The starting design was a 66-residue minibinder modelled against a DUF1795 domain-containing protein from Nocardia, which it engaged mainly through its third helix.

Target sequence: MTATTDLPLLTWLAAAGRGFRLAPPPGSLTTLIPRGERSDGWTLTDSYAQFPGVLECEVHPPTLDNGFVANAIRTSFVFDELDGADEILDTATDLEDLGSTDVVHQPITRLADHIVKTSYFGTYPHSGRTLYCWTDYYLIATGTGGYLLQHTKTATETQWPTVGSDFTQMTARFERTIAEAVSHDEKPA

Starting binder sequence: MTEEEIRKLHEASPIPLEFEHFKEIARKVENGDYEFDLSPNSPNFRYGYPFFLSLIILILFFLKNR

The predicted pose of the binder on its target:
Amino acid sequence: MTATTDLPLLTWLAAAGRGFRLAPPPGSLTTLIPRGERSDGWTLTDSYAQFPGVLECEVHPPTLDNGFVANAIRTSFVFDELDGADEILDTATDLEDLGSTDVVHQPITRLADHIVKTSYFGTYPHSGRTLYCWTDYYLIATGTGGYLLQHTKTATETQWPTVGSDFTQMTARFERTIAEAVSHDEKPA
Amino acid sequence: MTEEEIRKLHEASPIPLEFEHFKEIARKVENGDYEFDLSPNSPNFRYGYPFFLSLIILILFFLKNR
Repeated sequence: MTATTDLPLLTWLAAAGRGFRLAPPPGSLTTLIPRGERSDGWTLTDSYAQFPGVLECEVHPPTLDNGFVANAIRTSFVFDELDGADEILDTATDLEDLGSTDVVHQPITRLADHIVKTSYFGTYPHSGRTLYCWTDYYLIATGTGGYLLQHTKTATETQWPTVGSDFTQMTARFERTIAEAVSHDEKPA
Repeated sequence: MTEEEIRKLHEASPIPLEFEHFKEIARKVENGDYEFDLSPNSPNFRYGYPFFLSLIILILFFLKNR
């Protein structure tokens, strides 16, 4: 029998009967527009509008690699009960579950009293190519519940030299957006 | 999408799904019928949710640019 802390992060959150779902976050975060210029070659796609928790998806068509387009996706999950979730934030084994052996996990970092972050970066082989993935998770507590923001950046080994610094800029912009949205939502209505 | 188009997308897929499973997902995404299954044992979570999102985006990108 496997203990709860041995489960991948999203699997544990889904298992706990906490109302966990793919859904937009409360407040102004849902309506905030990216604050910086989009890097050269990146375009937004709105084809994901049918998925209510997907906030934005950017793709880089100029570096299309044998059918794979480099992409960056921002996603939100909402839950009604958050008790104990900060204990499992560093159990995100997404890349390990795909067979990655080079994953680097960042320790949980507290960005504010009610915001913690973890991230991972690594590579995995699939279909004769190597994929690179950089994922950030932001857990934001609100009352008894909260939301989890996920920012996933994926590209092939061939694409990464061109787009990797763009992912760094995207990450910095998203963190500023989160900080601004949280400050805005703390104001009295 | 033709089966040939789906086979090309399957070759570019970021996760190792069997072709028939990938085909089912691709058809559902094309028709607007795909829904993420957030139950604890679902494939969406066992194979890493971010990579299912990348797979969905790949399919949607192809459909927009066919």

Along that helix, binder Tyr49, Phe51, Leu53, Ile57 and Phe61 lay against largely nonpolar target surfaces, while Ser54 made hydrogen bonds to the target's strands. Binder Ala12 to Pro16 formed another patch around target Phe68 and His126, and a binder loop rested near target Leu22 and Phe51. The consequences of each mutation were deduced from a model's assessment of the interface, so structures and outcomes alike were computed, not measured. Each variant was made from, and compared with, the best design up to that point, termed the parent sequence.

The first variant, Phe61Leu in the binder's third helix, was predicted to weaken binding and was not retained. The phenylalanine had rested on target Val59, Pro61 and Val69. A smaller side chain may have covered this patch less well in the starting background, but the variant could not be placed reliably enough to tell.

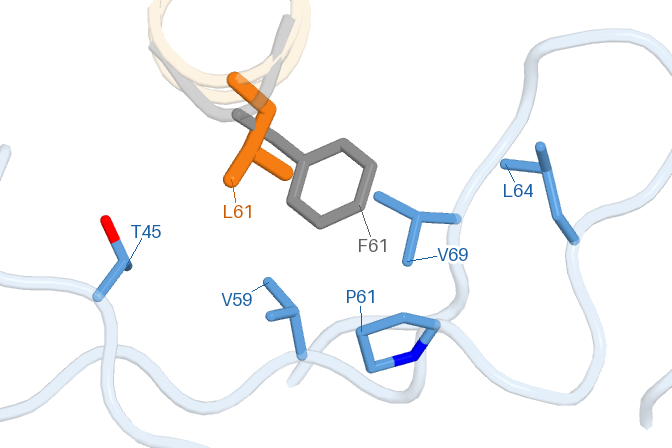
Binder Phe61Leu beside target Val59, Pro61 and Val69, with the old side chain in gray, the new one in orange and target residues in blue. These views use one predicted model apiece and draw its polar contacts as dashes; the text goes by what most predictions agree on, which may be fewer bonds.

With Ile57Leu, one helical turn earlier, predicted binding was stronger. Isoleucine had touched target Tyr48, Cys57 and Ile73. Leucine kept the first two, reached Val59 and Asn71 in place of Ile73, and formed a backbone hydrogen bond to Tyr48. Since the two residues are alike in size and hydrophobicity, the benefit probably came from shape, leucine branching farther from the backbone and generally suiting a helix better. This variant became the parent sequence.

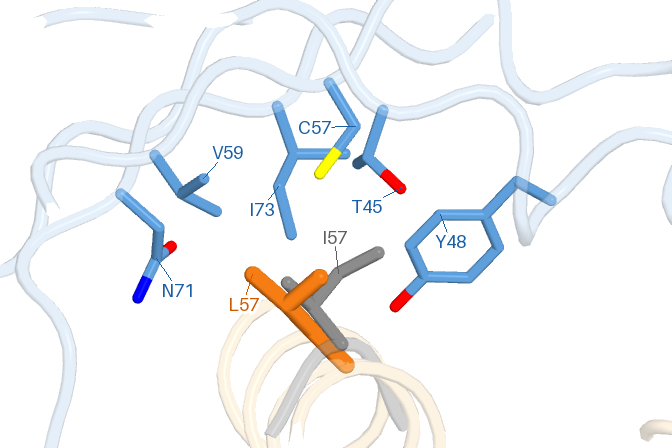
Binder Ile57Leu among target Tyr48, Cys57, Val59, Asn71 and Ile73.

Combining Leu38Val in the binder's loop with Tyr49Trp in its third helix made predicted binding much weaker. Leu38 had lain against target Arg21 and Leu22, whereas the shorter valine found no consistent partner. Tryptophan preserved the tyrosine's contacts with target Leu10 and Phe77 and added Leu22, Phe51 and Thr75. Lost loop packing, crowding by the larger ring, or both could have been responsible, and neither mutation was carried forward.

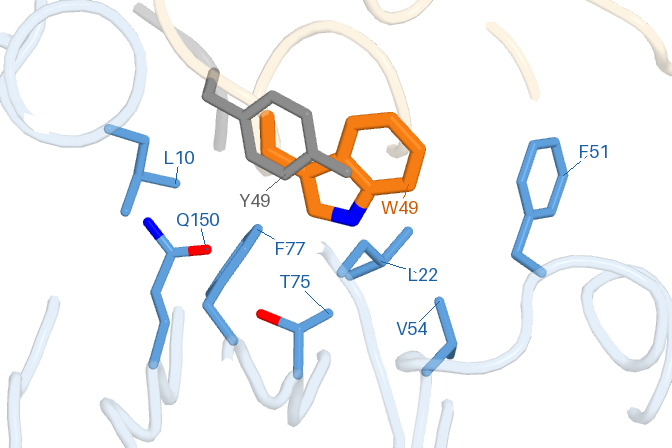
Binder Tyr49Trp with target Leu10, Leu22, Phe51, Thr75 and Phe77.

Leu58Asn, also in the third helix, was predicted to strengthen binding greatly. Like leucine, asparagine lay against target Phe68, but it also formed a hydrogen bond to the backbone of target Val69. An amide can satisfy exposed main-chain groups in a loop, as a hydrocarbon cannot, which plausibly explained the gain. The binder also shifted on the target, with its Leu38 exchanging target Arg21 for Pro52, so the effect may not have been purely local. The mutation joined Leu57 in the parent sequence.

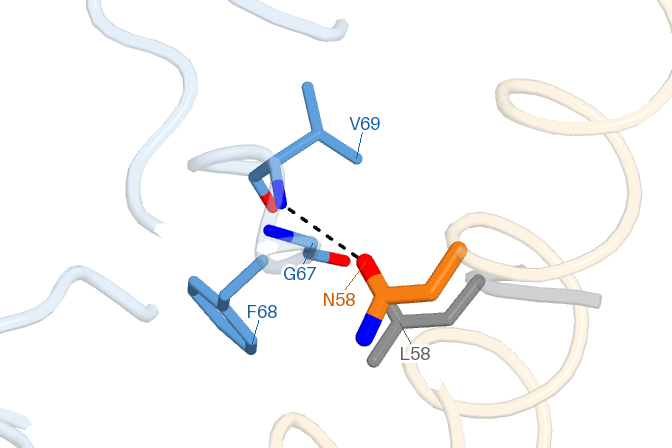
Binder Leu58Asn next to target Gly67, Phe68 and Val69.

For Leu53Glu, predicted binding was much weaker, and leucine was kept. This helix residue had sat among target Tyr48, Phe51, Val54 and Ile73. Glutamate retained a backbone hydrogen bond to Tyr48 and gained a hydrogen bond to target Thr75, but of the original packing partners only Ile73 remained. The new bond probably could not repay the cost of placing a charge in such hydrophobic surroundings.

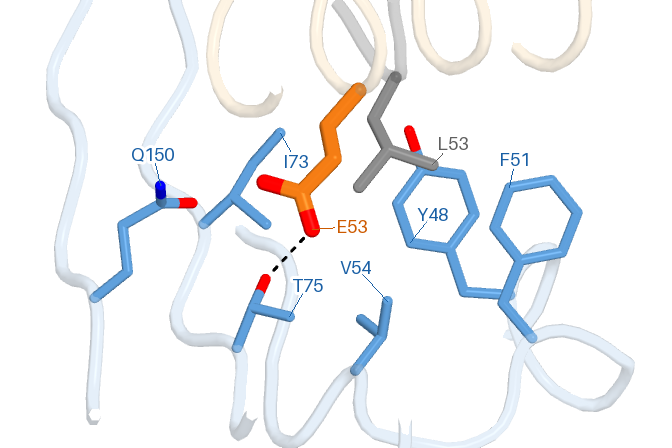
Binder Leu53Glu among target Tyr48, Phe51, Val54, Ile73 and Thr75.

At the adjacent position, Ser54Glu was predicted to weaken binding and was set aside. In the parent sequence, serine made a hydrogen bond to target Asn71. Glutamate lay against Asn71 and Thr154 and bonded to the threonine instead. A small, neutral hydroxyl appeared to fit these target strands better than a long, charged side chain.

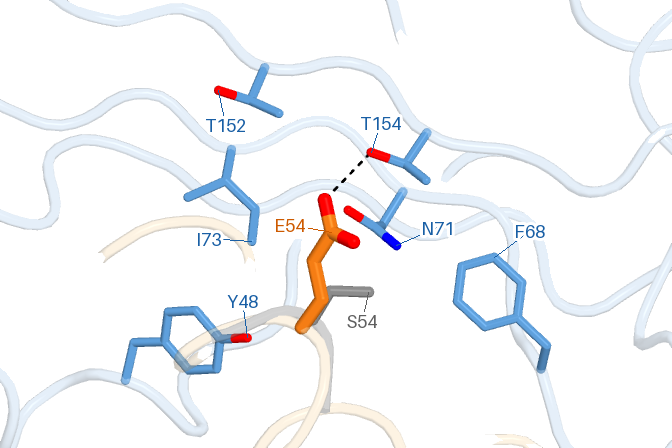
Binder Ser54Glu near target Asn71, Ile73, Thr152 and Thr154.

The Asn58Tyr variant had weaker predicted binding than the parent sequence, which stayed unchanged. Tyrosine touched target Gly67 but gave up both the contact with Phe68 and the hydrogen bond to the Val69 backbone. New backbone hydrogen bonds from binder Ala12 and Ser13 to target Arg129 and Ser127 did not compensate, supporting the inference that the short amide was well matched to this loop.

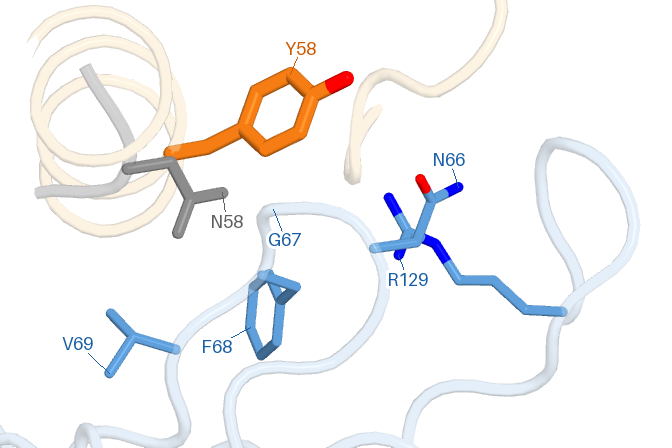
Binder Asn58Tyr with target Gly67, Phe68, Val69 and Arg129.

Introducing Ser54Trp left predicted binding much weaker, and the mutation was discarded. No dependable arrangement of the complex emerged, so the tryptophan's contacts were unknown. Together with the glutamate result, this suggested that there was little spare room where the serine met target Asn71.

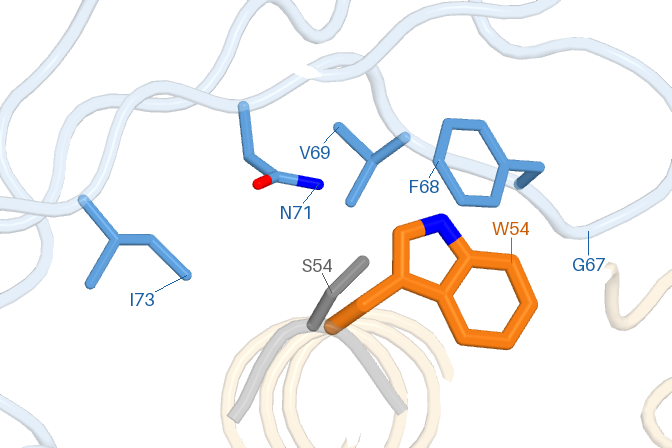
Binder Ser54Trp superimposed on the parent sequence's pose, with target Phe68, Val69, Asn71 and Ile73.

The paired helix mutations Leu60Glu and Phe61Leu were predicted to strengthen binding, and both entered the parent sequence. Leu60 had only grazed target Ser47, whereas glutamate formed a hydrogen bond with it, a natural pairing of carboxylate and hydroxyl. Leu61 kept the phenylalanine's contacts with target Pro61 and Leu64 and added Val69. Phe61Leu alone had been unfavorable in the starting design, so either the glutamate outweighed its cost or the intervening mutations had made leucine a better fit. The paired variant could not distinguish these possibilities.

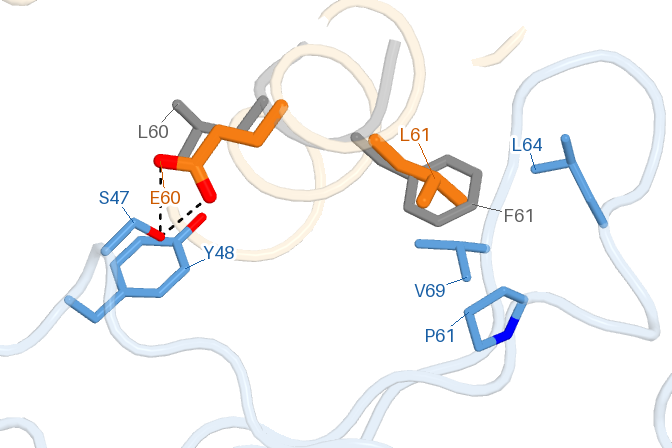
Binder Leu60Glu and Phe61Leu with target Ser47, Pro61, Leu64 and Val69.

Predicted binding was much weaker with Asn58Asp, which was not adopted. The asparagine had contacted target Phe68 and bonded to the Val69 backbone, while the placement of the variant was uncertain. Aspartate has nearly the same shape, but it is charged and its side chain cannot donate a hydrogen bond. If asparagine was donating to a backbone carbonyl, a carboxylate would have been a particularly poor substitute.

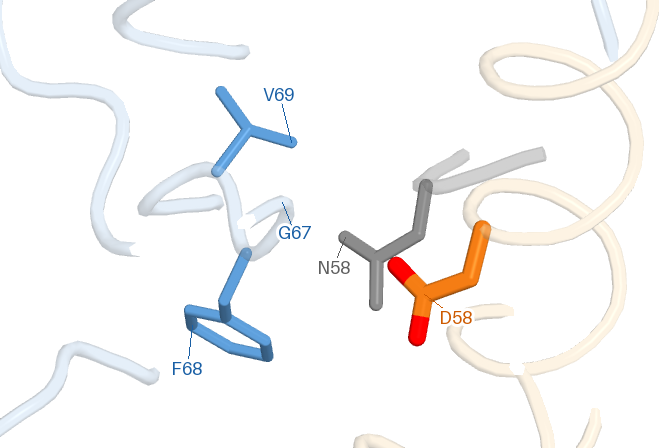
Binder Asn58Asp beside target Gly67, Phe68 and Val69.

The charge reversal Glu60Lys left predicted binding essentially unchanged, and glutamate stayed in the parent sequence. Lysine lost the hydrogen bond to target Ser47 and only brushed Gln50, while binder Pro50 and Phe51 gained contacts with target Ile73 and Leu95, respectively. Neither the Ser47 bond nor the negative charge therefore seemed essential, which cautioned against crediting the earlier paired gain to that bond.

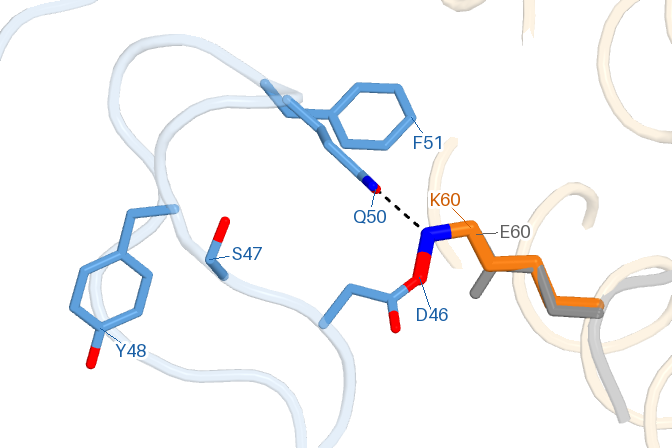
Binder Glu60Lys near target Asp46, Ser47 and Gln50.

In the binder's first helix, Ala12Pro was predicted to weaken binding greatly and was rejected. Alanine had nestled against target Gly67 and Phe68, but the variant gave no trustworthy structure for comparison. Proline restricts the backbone and lacks an amide hydrogen, so it may have distorted the helix and the following loop, whose main chain bonded to the target.

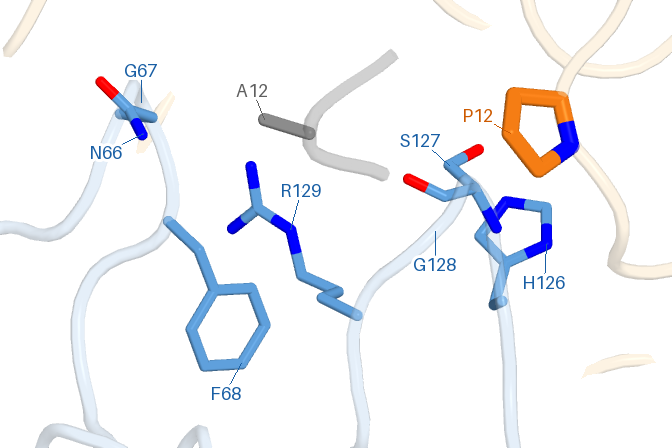
Binder Ala12Pro superimposed on the parent sequence's pose, with target Gly67, Phe68, His126 and Ser127.

Back in the binder's third helix, Phe51Val gave weaker predicted binding and was not kept. The aromatic ring had fitted against target Leu98, Tyr124 and Cys133, whereas valine made only glancing contact with the first two. Although hydrophobic, it was apparently too short to fill the site.

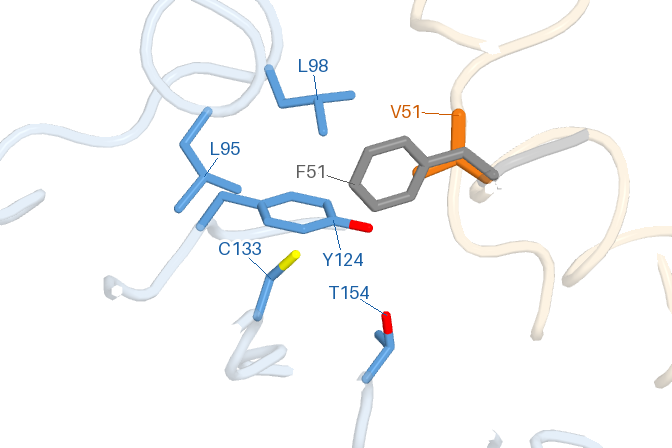
Binder Phe51Val among target Leu95, Leu98, Tyr124 and Cys133.

Phe51Ile, at the same binder position, was also predicted to weaken binding, so phenylalanine remained. Isoleucine lost target Leu98 and merely skimmed Tyr124, Cys133, Thr152 and Thr154. One carbon more than valine did not restore the packing, suggesting that the ring's reach or flat face mattered.

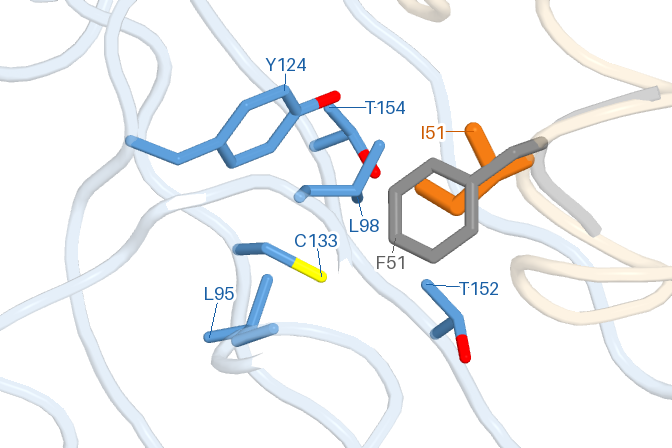
Binder Phe51Ile among target Leu98, Tyr124, Cys133, Thr152 and Thr154.

With Tyr49Lys, predicted binding was much weaker, and tyrosine was retained. It had lain against target Leu22, Val54, Thr75 and Phe77 while hydrogen bonding to the backbone of target Pro52. The variant could not be positioned with confidence, but a flexible, charged chain was unlikely to reproduce the ring's packing on this mostly nonpolar surface.

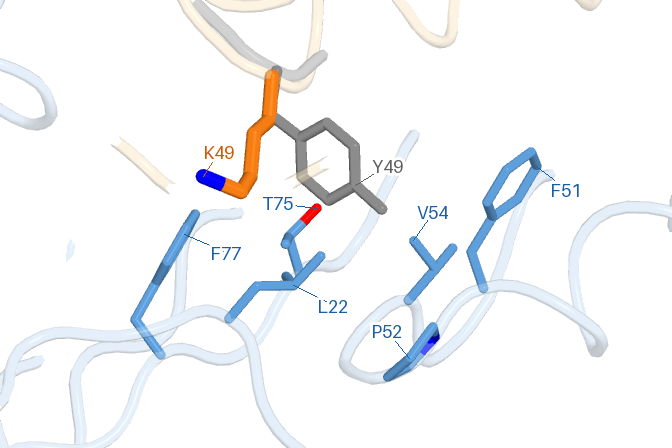
Binder Tyr49Lys with target Leu22, Pro52, Val54, Thr75 and Phe77.

The best design overall carried Ile57Leu, Leu58Asn, Leu60Glu and Phe61Leu. Its interface was modelled with confidence, and its predicted binding was much stronger than that of the starting design.

Final binder sequence: MTEEEIRKLHEASPIPLEFEHFKEIARKVENGDYEFDLSPNSPNFRYGYPFFLSLILNIELFLKNR

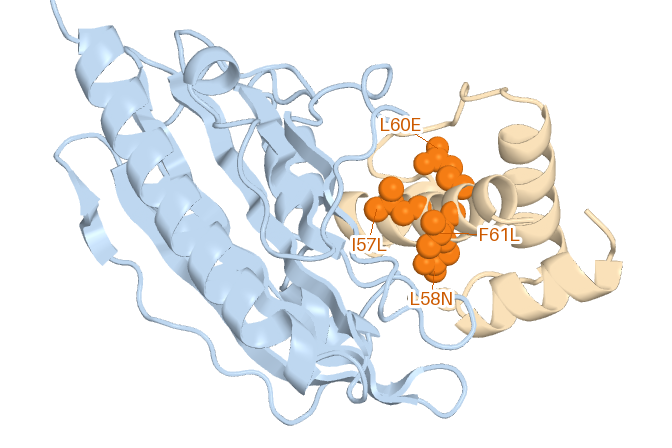
The final complex, with the target in pale blue, the binder in pale orange and the side chains that differ from the start as orange spheres.

Taken together, the predictions favored a binder whose third helix combined well-fitted hydrophobic side chains with small, neutral hydrogen-bonding ones. Packing was best served by tyrosine at binder position 49, phenylalanine at 51 and leucine at 53 and 57. The preferred polar residues were serine at 54, facing target Asn71, and asparagine at 58, facing the backbone of target Val69. Leucine at 61 was favored only in the later background, alongside a change at 60, where glutamate and lysine performed alike. The predictions argued against charge at binder positions 49, 53, 54 and 58, large rings at 54 and 58, smaller branched residues at 51, proline at 12, and the combination of valine at 38 with tryptophan at 49.